# Fitting a minibinder to a bacterial pyrethroid hydrolase

The starting design is a 63-residue minibinder that rests its first and third helices against the target, a bacterial pyrethroid hydrolase.

Target sequence: MTTFALIHGAGDGAWSWHLVEAELLDRGHEVVAVDLPSDDDAAGLTQYADTVVEAIGDRDSVVVVGHSFGGFTAPLVADRTSADLLVLVAGMIPKPGEAPQDWWENSGFTALDQAQYADDDGTAQFLHDVPPELAAEAMKRERAQSQTPMGVPWPLEKWPSVPTKLLIGRDDRFFPPEFSRGVAQERLGITPDEIDGSHCVALSRPKELAERLVQYASESQAS

Starting design: MKRLSFEKAVHLIQVRIDYYKRSIDDPEKSKEAFRDLYEFYEEYKDISAVAVIFKRFLERYGQ

On helix 1, binder residues F6, E7, V10 and H11 meet a largely aromatic target surface that includes W104, F109, F126 and F174. Farther along, the helix follows the target's D113 to A118 stretch. Helix 3 lies against target Q101 and W104 and reaches the acidic D102 and E105 with its arginines.

All structures and binding changes here are computational predictions, unconfirmed by measurement. Each step mutates the binder and is compared with the best design so far.

## 1. What does F6→H do on helix 1?

Result: The mutant is expected to be a weaker binder. F6 packs against target A10, W104 and M150, while histidine trades W104 for Q145. The smaller, more polar ring may suit this greasy spot less well, at least with its present neighbours.

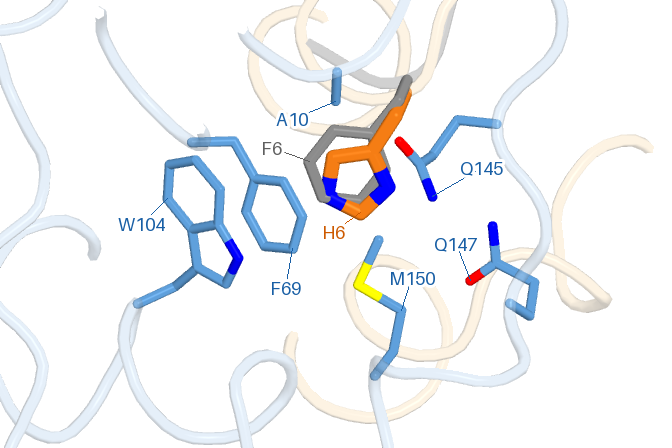
F6→H near target A10, W104 and M150, with the old side chain in gray, the new one in orange and target residues in blue. These views use one predicted model apiece and draw its polar contacts as dashes; the text counts only contacts that most of the models share.

## 2. How does I53→L fare on helix 3?

Result: A weaker binder is expected. I53 sits against target W104 and T110, which leucine only grazes. The two side chains are equally large but branch at different points, so shape probably matters here.

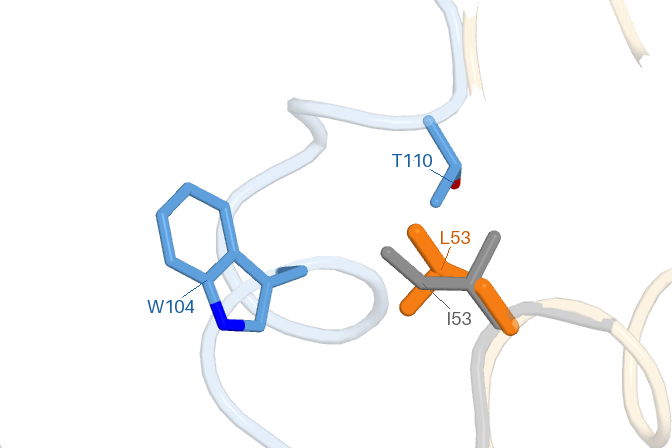
I53→L beside target W104 and T110.

## 3. What happens with R22→H?

Result: Predicted binding is about the same. The salt bridge to target D113 becomes a hydrogen bond, which seems an adequate substitute. With no clear gain, R22 stays.

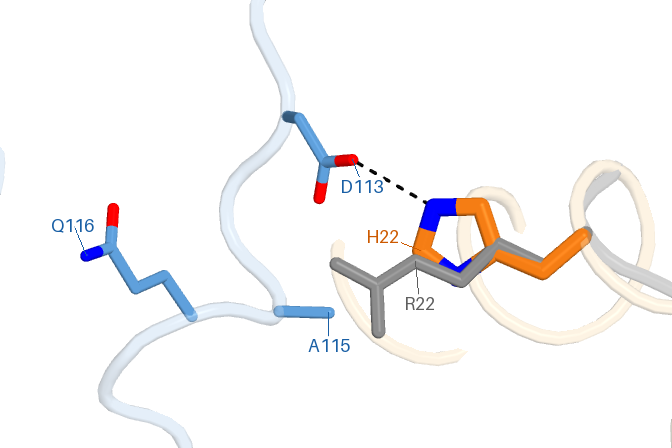
R22→H with target D113, A115 and Q116.

## 4. How about R56→N?

Result: This is expected to be a comparable binder. R56 forms a salt bridge with target D102 and leans on E105; the shorter asparagine loses the bridge and hardly reaches E105. That charge pair apparently adds little, perhaps because water competes for it. The starting design remains in place.

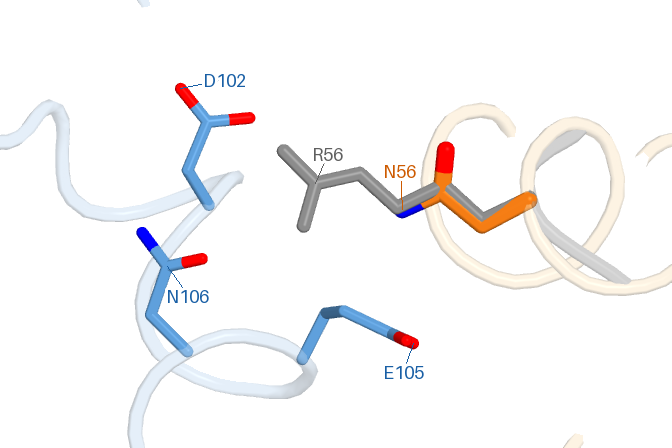
R56→N with target D102, E105 and N106.

## 5. What comes of K8→Y?

Result: We can expect a much weaker binder. K8 packs against target F126 and forms a salt bridge with E142. Tyrosine keeps F126 and hydrogen-bonds to the backbone of the target's D119 to G122 loop, but gives up the bridge. In such acidic surroundings, the positive charge is probably worth more than the new contacts.

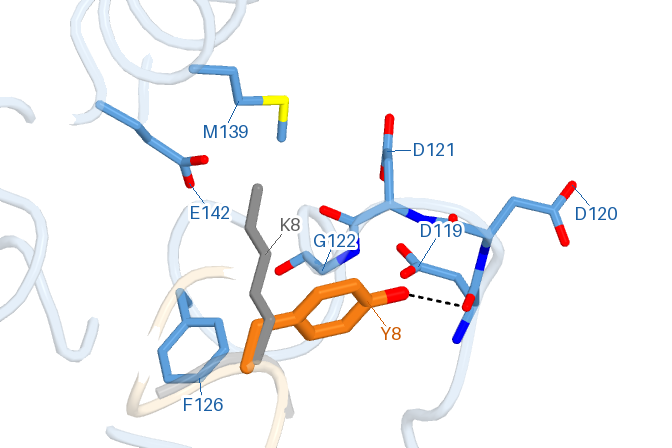
K8→Y among target D119 to G122, F126 and E142.

## 6. What is the effect of Y19→G?

Result: The design is expected to bind more weakly. Y19 rests on target A115, whereas glycine makes no lasting contact. Binder Q14 also loses target F109, and binder D18 stops packing against target D113. Glycine's flexibility may loosen this part of the helix.

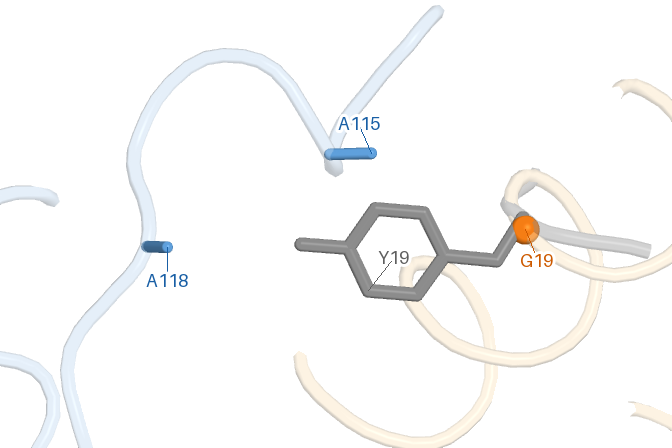
Y19→G near target A115 and A118.

## 7. How do Q14→E and R22→M work together?

Result: The pair is expected to give a far weaker binder. Glutamate loses Q14's packing on target F109 and its hydrogen bond to the T110 backbone, while methionine lets go of target D113. A backbone carbonyl needs a donor, which charged glutamate lacks, and both mutations make the binder more negative near an acidic residue. Either or both could be responsible.

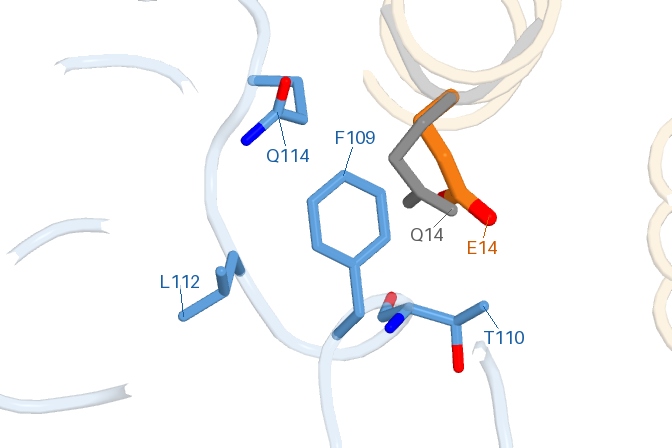
Q14→E with target F109, T110 and Q114.

## 8. What if F6→H is combined with E7→D?

Result: This is expected to be a stronger binder, and it becomes the best design so far. H6 touches target A10 and M150 but not W104. D7 keeps E7's packing on target F126 and F174 and drops the hydrogen bond to S68.

Since F6→H alone was unfavorable, the shorter acid makes the difference, though it may need the histidine beside it. The contacts themselves do not explain the gain. Both mutations carry forward.

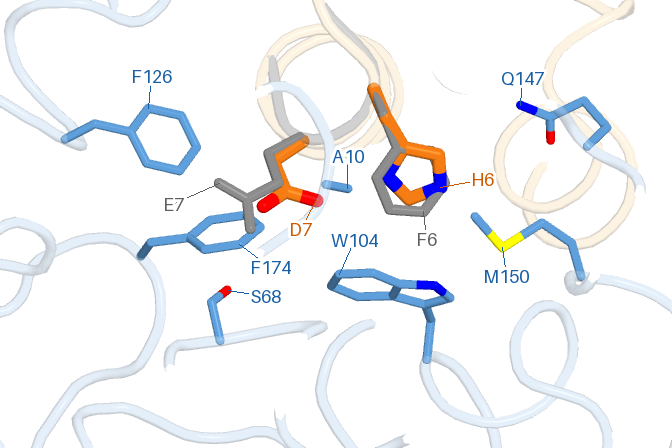
F6→H and E7→D with target A10, S68, W104, F126, M150 and F174.

## 9. Where do R22→K and S48→P lead?

Result: They are expected to make a much weaker binder. Lysine preserves the salt bridge to target D113. Proline packs against target Q101, Q147 and M150 but loses S48's hydrogen bonds to the two glutamines, and binder I47 slips off Q147. With neither a hydroxyl nor a backbone NH, proline is the likelier cause, although it was not tried alone.

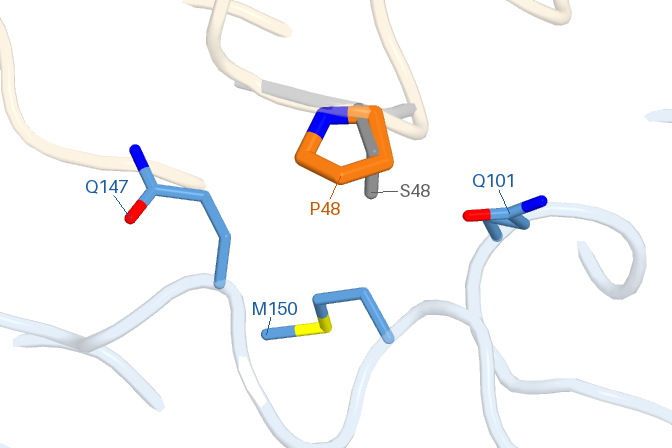
S48→P with target Q101, Q147 and M150.

## 10. What do Q14→Y and A49→W change?

Result: The expectation is a weaker binder. Y14 adds contact with target W104 but loses the hydrogen bond to the T110 backbone. A49 touches only target W104, while tryptophan also reaches F69, M92, P100 and M150. The binder shifts, and its K8 parts from target E142, suggesting that the added bulk pushes it out of position.

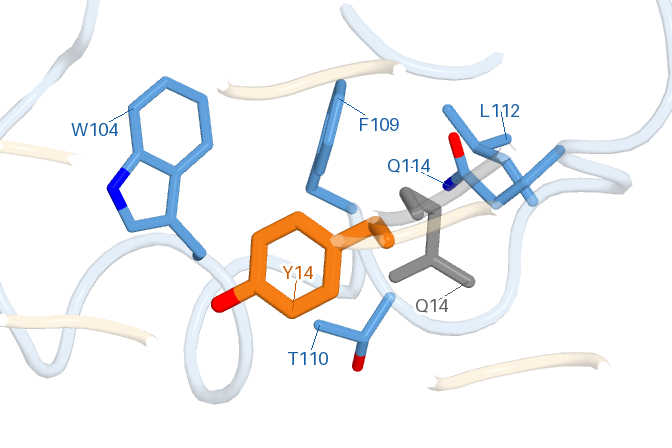
Q14→Y with target W104, F109, T110 and Q114.

## 11. How do L4→I and K8→N fare?

Result: A far weaker binder is expected. Position 4 only brushes the target with either side chain. N8 keeps target F126 and hydrogen-bonds to the D120 backbone, but the E142 salt bridge is gone. Binder H11 and Y19 also lose target F126 and A115, respectively. The echo of step 5 points to the missing lysine, though L4→I may contribute.

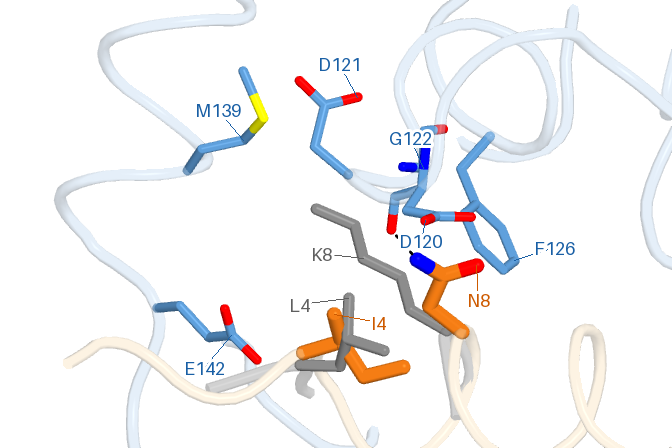
K8→N and L4→I near target D120, D121, F126 and E142.

## 12. What about D7→W with R22→K?

Result: This variant is expected to be a much weaker binder. K22 again holds target D113. W7 keeps target F126 and F174 and extends to A10, F69, M92, W104 and M150. Meanwhile, binder K2, H6 and V10 lose target M139, A10 and F109, respectively. The large ring may displace its neighbours, but R22→K appears in both this step and step 9 and cannot be cleared.

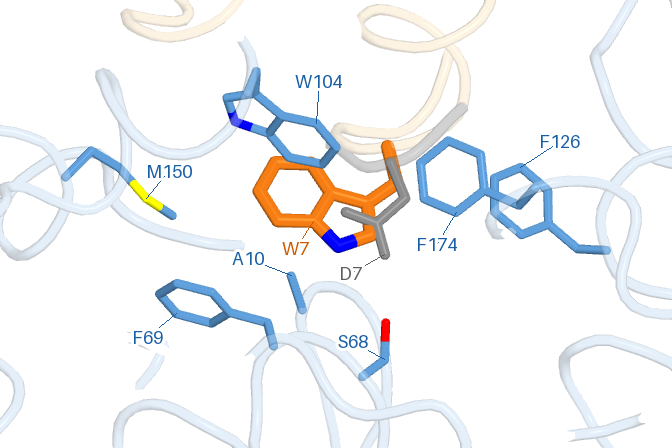
D7→W among target F69, W104, F126, M150 and F174.

## 13. What does D18→N do?

Result: It is expected to yield a stronger binder and is now the best design so far. D18 places a negative charge near target D113 while hydrogen-bonding to the Q114 and A115 backbone. Asparagine keeps those bonds and adds one to the target's L112 backbone, as does binder Q14. The neutral amide probably relieves the repulsion, and it supplies a donor with almost no change in shape.

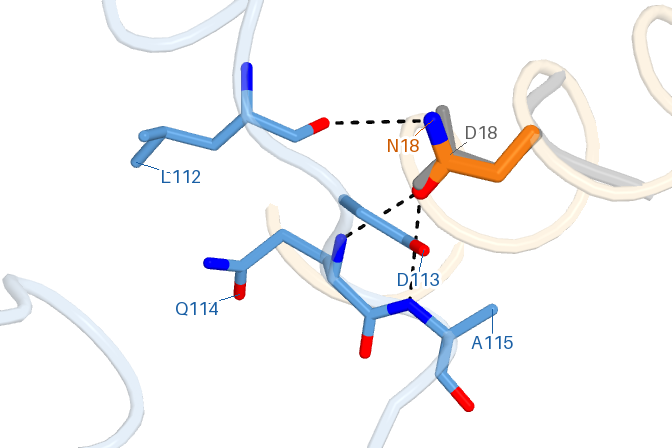
D18→N with target L112, D113, Q114 and A115.

## 14. What follows from D46→T?

Result: The expected outcome is an equally good binder. Both versions of this loop residue only skim target Q147, which may explain the indifference. Binder H6 picks up target W104 without clear benefit, so D46 stays.

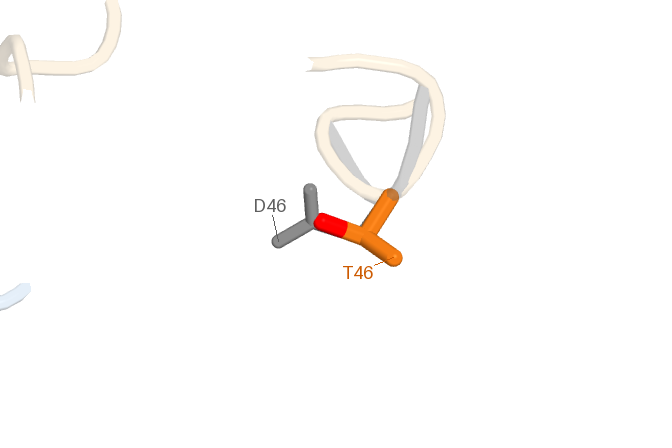
D46→T, with no target residue close enough to be drawn.

## 15. How do V15→A and R56→K play out?

Result: Expected binding is little changed, and neither mutation is kept. A15 retains target Q114 and A115 but loses A118, which binder H11 and L12 now touch. K56 keeps target E105 while losing D102 and N106. The neighbours may compensate for the smaller alanine, and the tolerance at position 56 agrees with step 4.

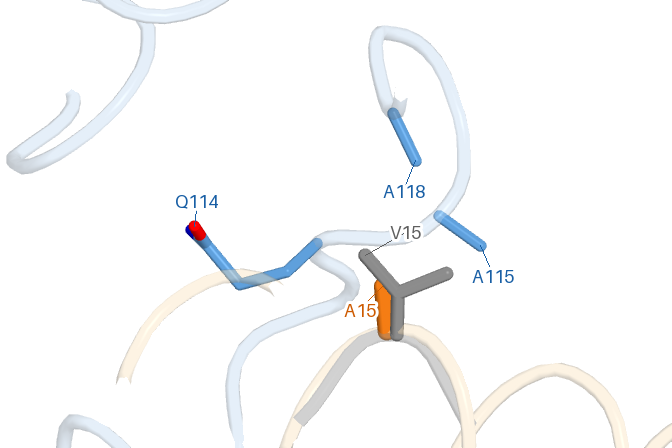
V15→A with target Q114, A115 and A118.

## The best design

The best design overall comes from step 13 and carries F6→H, E7→D and D18→N. It is expected to be a stronger binder than the starting design, and its interface is predicted with confidence.

Final design: MKRLSHDKAVHLIQVRINYYKRSIDDPEKSKEAFRDLYEFYEEYKDISAVAVIFKRFLERYGQ

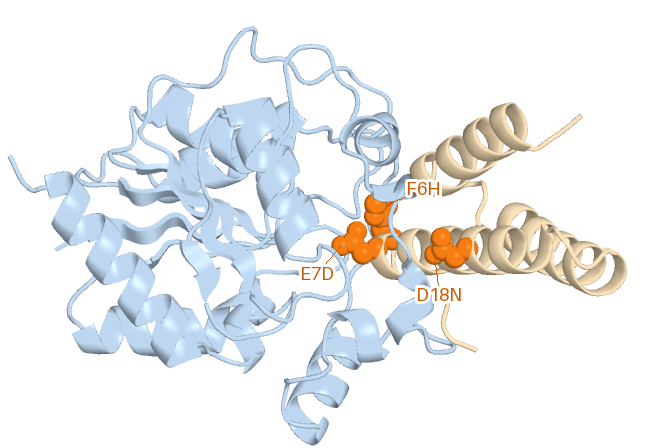
The final complex, with the target in pale blue, the binder in pale orange and side chains that differ from the start as orange spheres.

## What this target wants

Helix 1 carries most of the interface. The predictions favor lysine at binder position 8 facing target E142, neutral asparagine at 18 beside target D113, and tyrosine over glycine at 19. They favor H6 and D7 as a pair, but not H6 alone. Glutamine at 14 appears to suit the target backbone, though it was only replaced alongside other mutations. V10 and H11 pack against the target's aromatic surface and were never varied.

On helix 3, the predictions favor isoleucine over leucine at 53 and, less certainly, a hydrogen-bonding serine at 48. Positions 46 and 56 look tolerant, and 22 accepts histidine in place of arginine.

They argue against negative charge near target D113, removing the charge at binder position 8 and, from paired mutations only, proline at 48 or tryptophan at 7 or 49. In these models, matching charges and well-placed hydrogen bonds serve better than added bulk.